A nanobody against this bacterial Ig-like domain-containing protein from Pseudomonas has to cover a chemically mixed surface. The site's strands and loops put valine, leucine and tryptophan among hydroxyl groups, glutamates and an arginine. Burying the nonpolar groups is generally favorable, but polar groups that lose their water need new partners.

Target sequence: MVVLITSVKTAGGQEIPSGGNTPRRTLIFTGRVSVSGLVDIKDGPQGQVLGSAQATAGTPFEVTVNNLDAKKYEFVAVNRDTQDSSEPWVITVT

Starting nanobody: DVQLVESGGGLVQPGGSLRLSCVASGFTFSHYVMGWVRQAPGKGLEWVSYIGLRGQALYADSVEGRFAISRDNAKNTLYLQMNRLKPEDTAVYYCAKEYDYGSSGSLGGTVIAGQGTQVTVSS

A model of the two together, with the target as the first chain:
């Protein structure tokens, strides 16, 4: 079972690669799942849920996270139904 | 500028195998999700597989269990091992840099810069 974050962007459309920085406080996460389920975006696998969307296998999901703090995040997407977690996507919010 | 150079296509019989390669330049390869997309005659682009920065792989239902994506970040090279090929796999295969996912569906924001490599599966 797989969850993959495929891109992260600001609300204005600026792509932020893993390891990147942004002064923006809203990020939009795009990804895919192999098994449908509710996907949570967290700061690390043990973090609190920052945003969620229902994901359908075979189509991309999108999760918007608002009100981010200025810090380094290790974002993961977690399928709540399968407990699968993505690779981390690291962004420093400044 | 981004350059993606695909190779390894050819004519094979059903049940055969091919291994595609894509050599990338013009960007930091290891920092991007990479993938394969294909275009069958008379059809639009269809995603085939994505591979994450650390090698986590995702496949379209039509190829899962038959295709294997891999990457060699030291060589800036993406691979697709295609086994048990079927006539419906006939297409031009493009290496894709996942860059910008837009509102247009599964391929919005994906960068396809290469000429592709033709795969023909014919009995």
């Amino acid at each position: 079972m797989v969850v993959l974050i495929t891109s992260v962007k600001t609300a204005g459309g600026q792509e932020i690669p893993s390891g990147g920085n942004t002064p923006r406080r809203t990020l939009i996460f795009t990804g895919r799942v192999s098994v449908s389920g509710l996907v949570d975006i967290k700061d690390g696998p043990q973090g609190q849920v920052l945003g969620s969307a229902q994901a359908t296998a075979g189509t991309p999901f999108e999760v918007t996270v608002n009100n981010l703090d200025a810090k380094k995040y290790e974002f993961v997407a977690v399928n709540r139904d399968t407990q699968d977690s993505s690779e981390p996507w690291v962004i420093t919010v400044t | 500028d981004v350059q993606l150079v695909e190779s390894g296509g050819g004519l094979v019989q059903p049940g055969g195998s091919l291994r595609l390669s894509c050599v990338a330049s013009g960007f930091t390869f290891s920092h991007y999700v990479m993938g394969w997309v294909r275009q069958a005659p008379g059809k639009g682009l269809e995603w085939v597989s994505y591979i994450g920065l650390r090698g986590q792989a995702l496949y379209a239902d039509s190829v899962e269990g038959r295709f294997a994506i891999s990457r060699d970040n030291a060589k800036n090279t993406l691979y697709l091992q295609m086994n048990r090929l079927k006539p419906e796999d006939t297409a031009v295969y493009y290496c894709a840099k996942e860059y910008d996912y837009g509102s247009s569906g599964s391929l919005g924001g994906t960068v396809i810069a290469g000429q592709g490599t033709q795969v023909t599966v014919s009995s």

All structures and outcomes come from computational modelling and scoring of the interface, and none is confirmed by experiment. Residues are numbered sequentially along each chain, without an antibody numbering scheme. Each mutant is made from and compared with the template, the best binder so far.

What does Ala57→Ser do in CDR2, the binder's second recognition loop?

Prediction: The mutant scores below the template. Ala57 only grazes target Val2, and with serine the nanobody cannot be placed confidently. An unpaired hydroxyl may be costly here, though so faint a contact explains little.

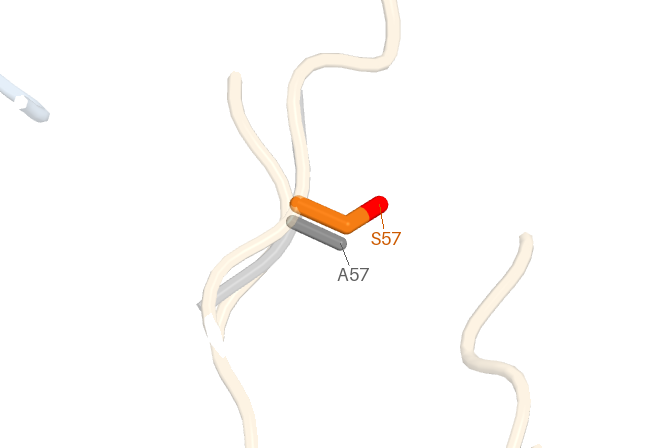
Ala57→Ser, with the old side chain gray and the new one orange; target residues, blue in close-ups, are too distant to appear here. Throughout, dashed lines are the polar contacts of just the one model drawn; the text goes by what most predictions agree on, which may be fewer bonds.

How does Ala57→Thr fare at the same position?

Prediction: It is deleterious in the model. Threonine offers an extra methyl group near target Val2, but no reliable complex emerges. Serine and threonine both bring a hydroxyl and added bulk, either of which might be unwelcome.

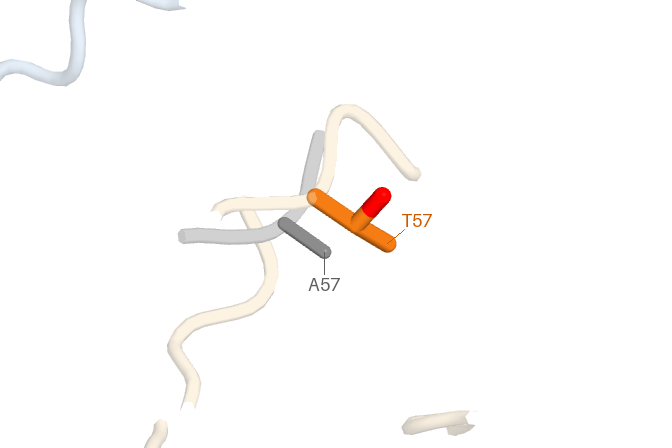
Ala57→Thr, with no target residue near enough to draw.

What follows from Gln56→Trp, one residue earlier?

Prediction: The modelled interface deteriorates. Gln56 lies against target Val2, Leu4 and Glu87, and its backbone hydrogen-bonds to Glu87. The mutant's placement is uncertain, perhaps because the rigid indole is too large for this space.

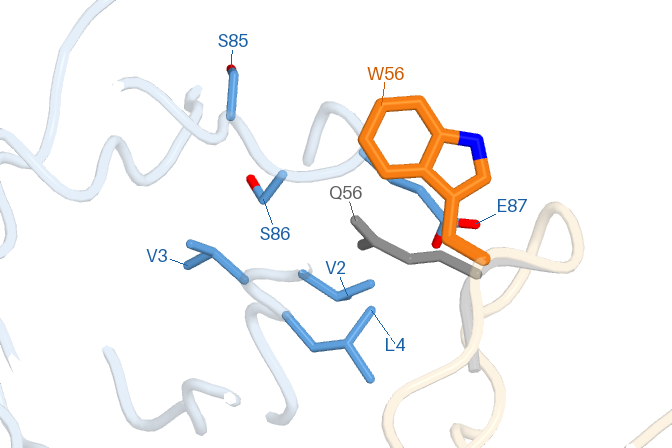
Gln56→Trp beside target Val2, Leu4 and Glu87.

What happens when Gly55→Arg in CDR2 is paired with Asp100→Arg in CDR3?

Prediction: The pair scores below the template. The backbone of Gly55 hydrogen-bonds to target Glu87, while Asp100 brushes target Lys9. The mutant has no dependable pose. Arginine might strain the glycine turn or repel the lysine, but the effects cannot be separated.

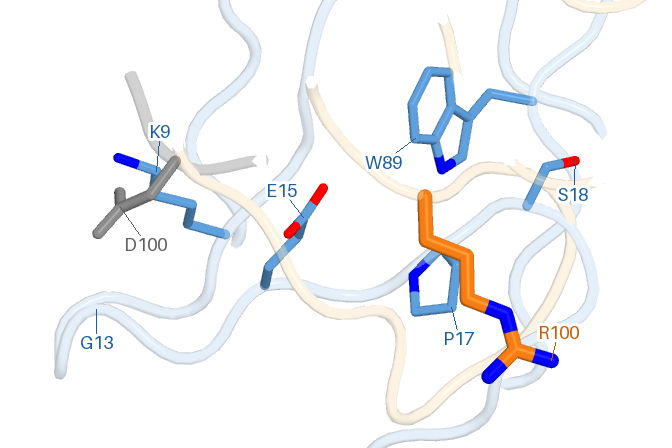
Asp100→Arg, laid onto the template's pose, with target Lys9, Glu15, Pro17 and Trp89.

What is the effect of Gly55→Asp together with Ala57→Leu?

Prediction: The combination is predicted to be deleterious. The binding geometry becomes unclear, so neither the backbone bond to target Glu87 nor the light touch on target Val2 can be followed. Aspartate could repel Glu87, although the larger leucine may also contribute.

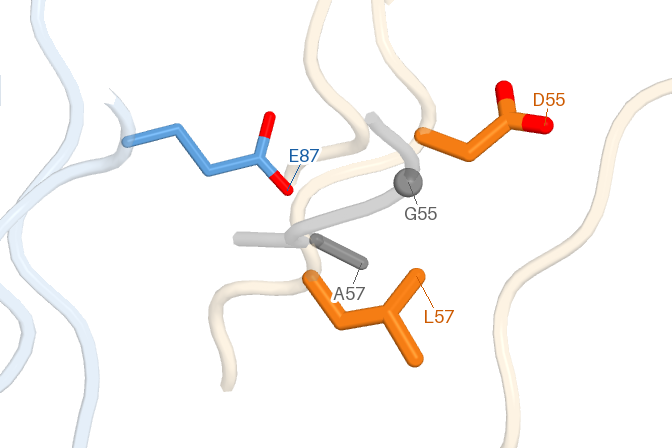
Gly55→Asp and Ala57→Leu with target Glu87.

How does the interface respond to Tyr99→Arg in CDR3?

Prediction: It deteriorates in the model. Tyr99 rests against target Glu15. Arginine could in principle form a salt bridge there, yet no trustworthy arrangement is found. A nearby opposite charge does not ensure that the geometry allows pairing.

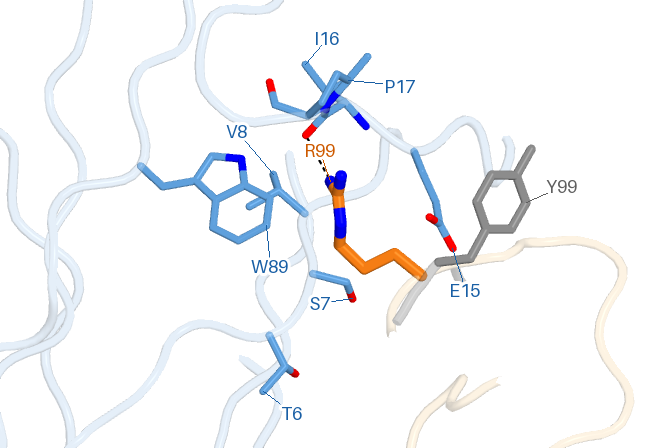
Tyr99→Arg among target Thr6, Ser7, Glu15 and Trp89.

What does Val33→Asn do in the binder's CDR1?

Prediction: The mutant scores below the template. Valine sits against target Thr6, whereas the asparagine mutant cannot be positioned with confidence. A compact nonpolar group probably suits the threonine's methyl better than an amide does.

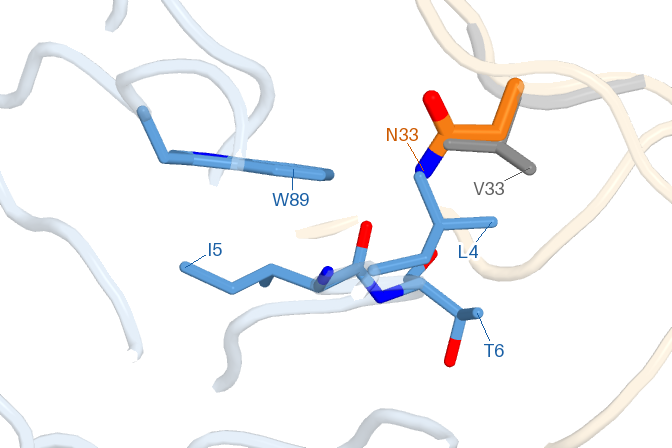
Val33→Asn, laid onto the template's pose, with target Leu4, Ile5, Thr6 and Trp89.

What about an amide in CDR3, through Tyr99→Asn?

Prediction: The substitution is predicted to be neutral and is not kept. Tyrosine's packing against target Glu15 gives way to glancing contact with Ser7 and Glu15. Elsewhere, binder Gln56 gains a hydrogen bond to the backbone of target Glu87, binder Leu58 meets target Val33, and the backbone of binder Leu107 bonds to target Arg32. These gains may offset the loss of the ring.

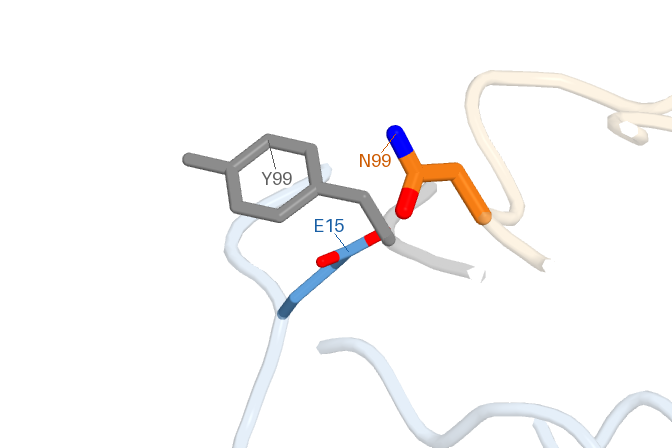
Tyr99→Asn beside target Glu15.

How do two aromatic substitutions, Leu58→Trp and Asp100→Tyr, fare together?

Prediction: The modelled interface deteriorates. Leu58, at the end of CDR2, nestles against target Val2, Arg32 and Ser34, while Asp100 hardly reaches target Lys9. The mutant yields no convincing complex. Crowding by tryptophan is plausible, but the tyrosine cannot be excluded.

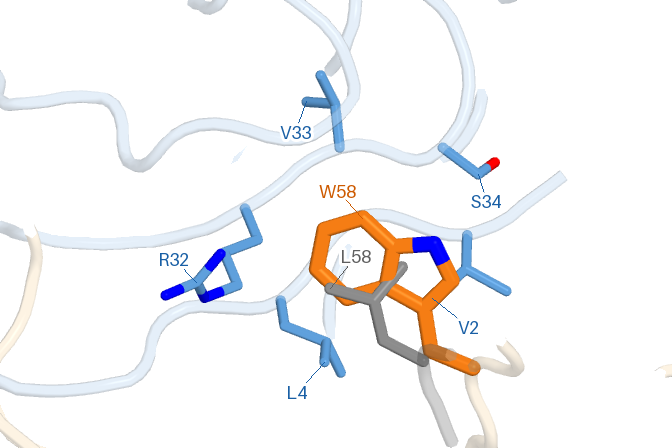
Leu58→Trp among target Val2, Leu4, Arg32 and Ser34.

What follows from Gln56→Leu in CDR2?

Prediction: The mutant scores above the template and replaces it. Leu56 keeps glutamine's contacts with target Val2, Leu4 and Glu87, including the backbone hydrogen bond. With the partners unchanged, the likely gain is chemical: leucine puts hydrocarbon against the valine and leucine, without glutamine's amide or tryptophan's bulk.

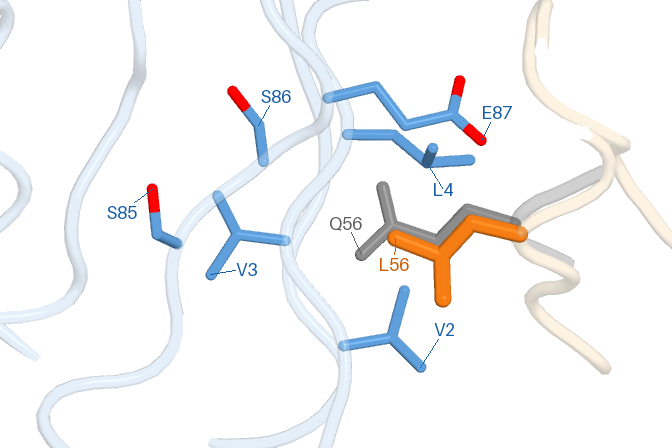
Gln56→Leu beside target Val2, Leu4 and Glu87.

With Leu56 in place, what does Leu58→Tyr do?

Prediction: It is predicted to be strongly deleterious. In this template Leu58 touches target Val2, Leu4, Arg32 and Ser34, and tyrosine leaves the docking unresolved. Together with the earlier mutant containing Trp58, this suggests a space that suits leucine better than an aromatic ring.

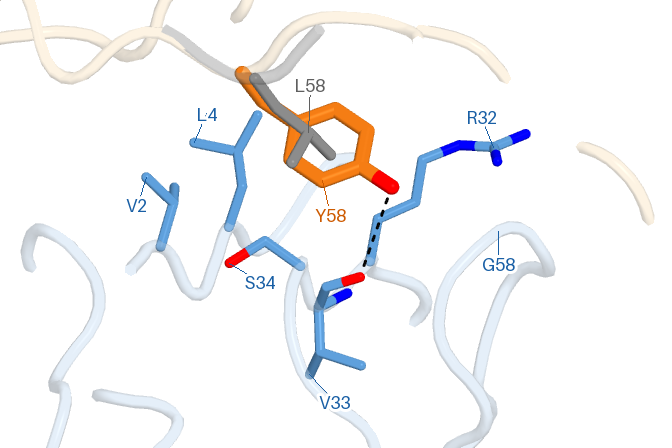
Leu58→Tyr among target Val2, Leu4, Arg32 and Ser34.

What is the effect of His31→Gly in CDR1?

Prediction: The modelled interface improves, and Gly31 is carried forward. Histidine only skims target Pro17 and Ser18, whereas glycine makes a backbone-to-backbone hydrogen bond with Ser18. Binder Leu53 also comes to rest on that serine. Removing the side chain probably lets the main chains approach each other.

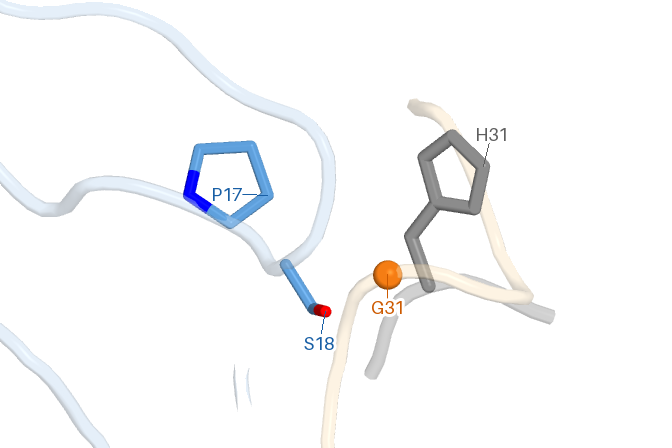
His31→Gly beside target Pro17 and Ser18.

What happens when CDR3 takes both Asp100→His and Tyr101→Ser?

Prediction: The pair is predicted to be beneficial, and both join the template. Position 100 trades a faint contact with target Lys9 for faint ones with Ser7, Glu15 and Thr30. Tyr101 leans on target Arg32 and Pro60, while Ser101 has no consistent partner. The contacts do not explain the gain. Removing a negative charge near Glu15 might help, but neither substitution is tested alone.

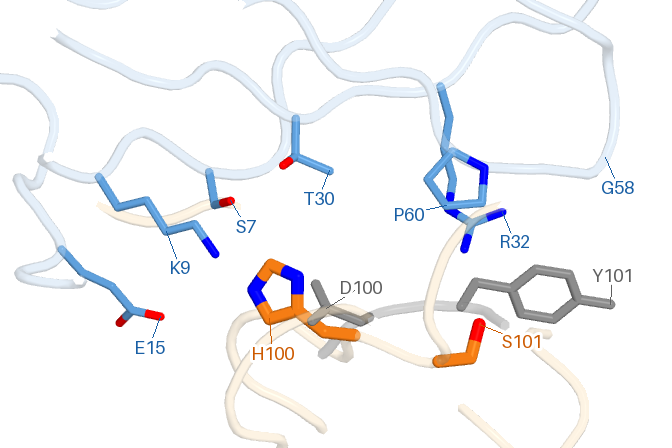
Asp100→His and Tyr101→Ser with target Ser7, Lys9, Glu15, Thr30, Arg32 and Pro60.

How does Val33→Met in CDR1 fare alongside Leu56→Thr in CDR2?

Prediction: The mutant scores far below the template. It alters both the valine on target Thr6 and the leucine on target Val2, Leu4 and Glu87, and no reliable pose remains. Methionine may be too long, threonine too short and polar, or both.

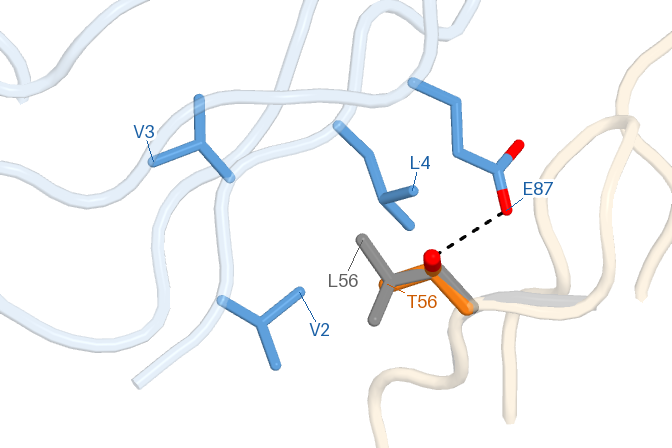
Leu56→Thr beside target Val2, Val3, Leu4 and Glu87.

What does the binder substitution Val33→Pro do?

Prediction: The modelled interface deteriorates sharply. Proline retains the contact with target Thr6 and adds one with Trp89, so lost packing at this position is not the explanation. Its ring restricts the backbone and removes an amide hydrogen, which may disturb the end of CDR1.

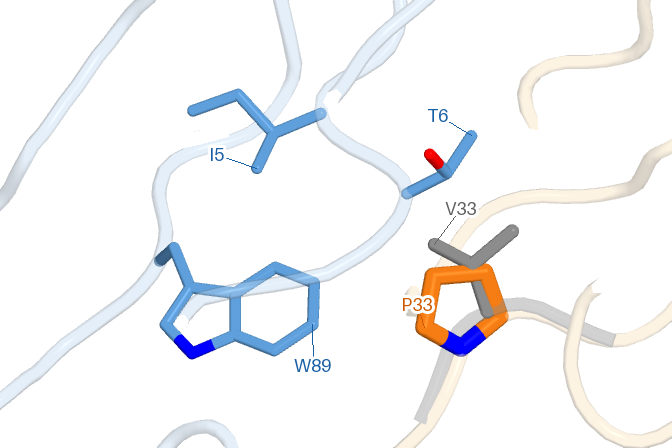
Val33→Pro with target Ile5, Thr6 and Trp89.

What follows from Gly109→Asp, late in CDR3?

Prediction: The mutant scores about level with the template, and glycine stays. Neither residue makes lasting contact with the target, so the added carboxylate presumably remains in water.

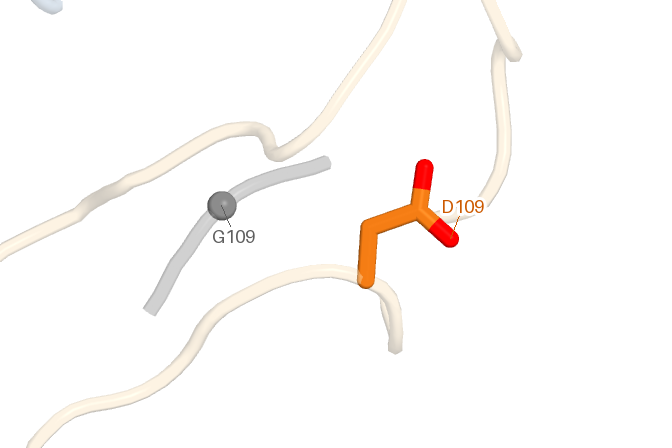
Gly109→Asp, with the template laid onto the mutant's pose and no target residue close enough to draw.

How does the interface respond to Tyr50→Gln, at the start of CDR2?

Prediction: The change is predicted to be neutral, and Tyr50 is retained. Tyrosine both lies against target Arg32 and hydrogen-bonds to it. Glutamine preserves the bond and packs against target Thr6 instead, while binder Trp47 takes up contact with Arg32 and binder Leu58 with target Val33. The ring seems replaceable when the hydrogen bond survives and a neighbor covers the arginine.

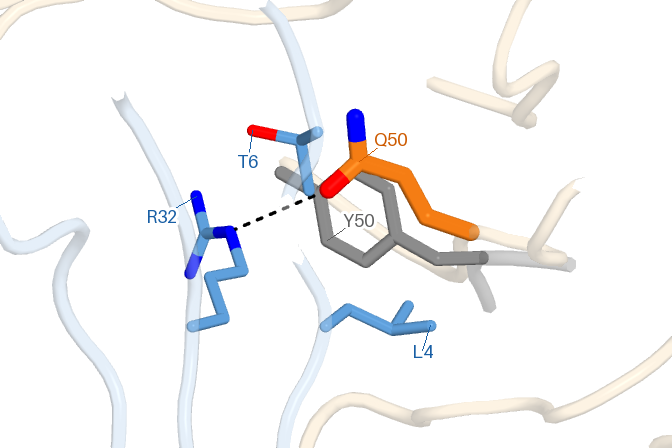
Tyr50→Gln with target Leu4, Thr6 and Arg32.

What is the effect of Gly31→Leu in CDR1 combined with Glu98→Arg in CDR3?

Prediction: The pair is strongly deleterious in the model. Leu31 loses the backbone bond to target Ser18 and merely brushes it and Pro17. Arg98 packs against and hydrogen-bonds to target Thr6, where glutamate only grazes Thr6, Ser7 and Glu15. Binder Trp47 gains contact with target Arg32, but binder Tyr50 loses its hydrogen bond to that arginine, and binder Leu53 and Leu56 part from target Trp89 and Leu4, respectively. Such scattered losses suggest a shift of the whole binder, which either substitution could cause.

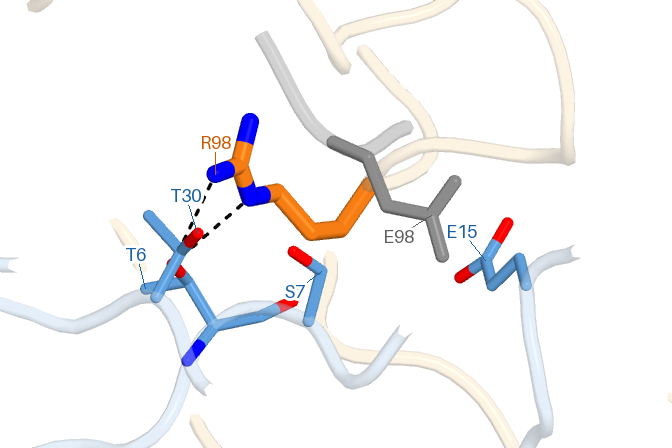
Glu98→Arg among target Thr6, Ser7, Glu15 and Thr30.

What does Gly31→Asn do on its own?

Prediction: The mutant scores below the template. Asn31 settles against target Pro17 but gives up the backbone bond to Ser18. Binder Tyr32 loses its contact with Pro17 and binder Leu53 its contact with Ser18, although binder Glu98 gains packing on target Thr6. Like histidine and leucine, asparagine appears to prevent the close approach that glycine allows.

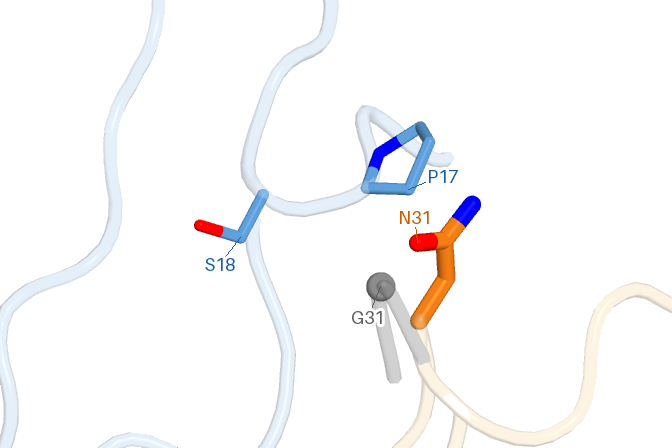
Gly31→Asn beside target Pro17 and Ser18.

The best design overall carries His31→Gly, Gln56→Leu, Asp100→His and Tyr101→Ser. It scores far above the starting nanobody, and its interface is predicted with moderate confidence.

Final nanobody: DVQLVESGGGLVQPGGSLRLSCVASGFTFSGYVMGWVRQAPGKGLEWVSYIGLRGLALYADSVEGRFAISRDNAKNTLYLQMNRLKPEDTAVYYCAKEYHSGSSGSLGGTVIAGQGTQVTVSS

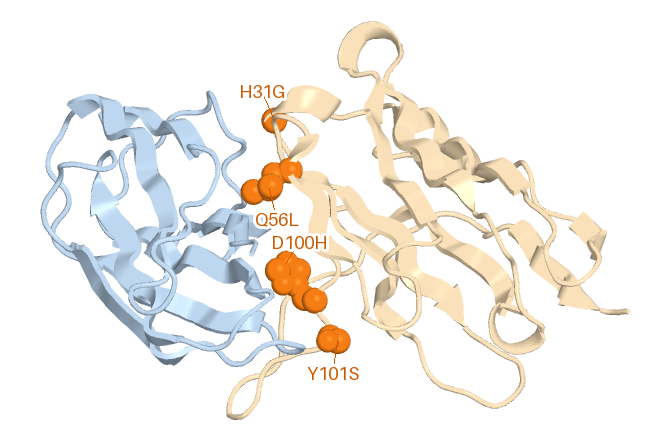
The final complex, with the target pale blue, the binder pale orange and the side chains that differ from the start as orange spheres.

Against this target, the predictions favor a binder anchored through CDR2. The backbone of binder residues 53 to 56 hydrogen-bonds to target Glu87, with aliphatic side chains packed around it. Binder Leu53 meets target Ser18 and Trp89, Leu56 covers target Val2 and Leu4, and Leu58 lies against target Val2, Arg32 and Ser34. In CDR1, the preference is for glycine at 31, whose backbone pairs with target Ser18, and valine at 33 against target Thr6, with Tyr32 between them on target Pro17.

The target's other charges at the site also have partners. Its Arg32 takes a hydrogen bond from binder position 50, where tyrosine and glutamine serve about equally, and its Glu15 forms a salt bridge with binder Lys97, a position left untested. In CDR3, His100 and Ser101 are favored as a pair, despite little direct contact.

The predictions argue against giving the binder a side chain at 31, asparagine or proline at 33, tryptophan at 56, serine or threonine at 57, tyrosine at 58 or arginine at 99. Replacing Gly55 also looks unfavorable, though that evidence comes only from double mutants. Overall, they favor close backbone hydrogen bonding supported by moderately sized nonpolar side chains.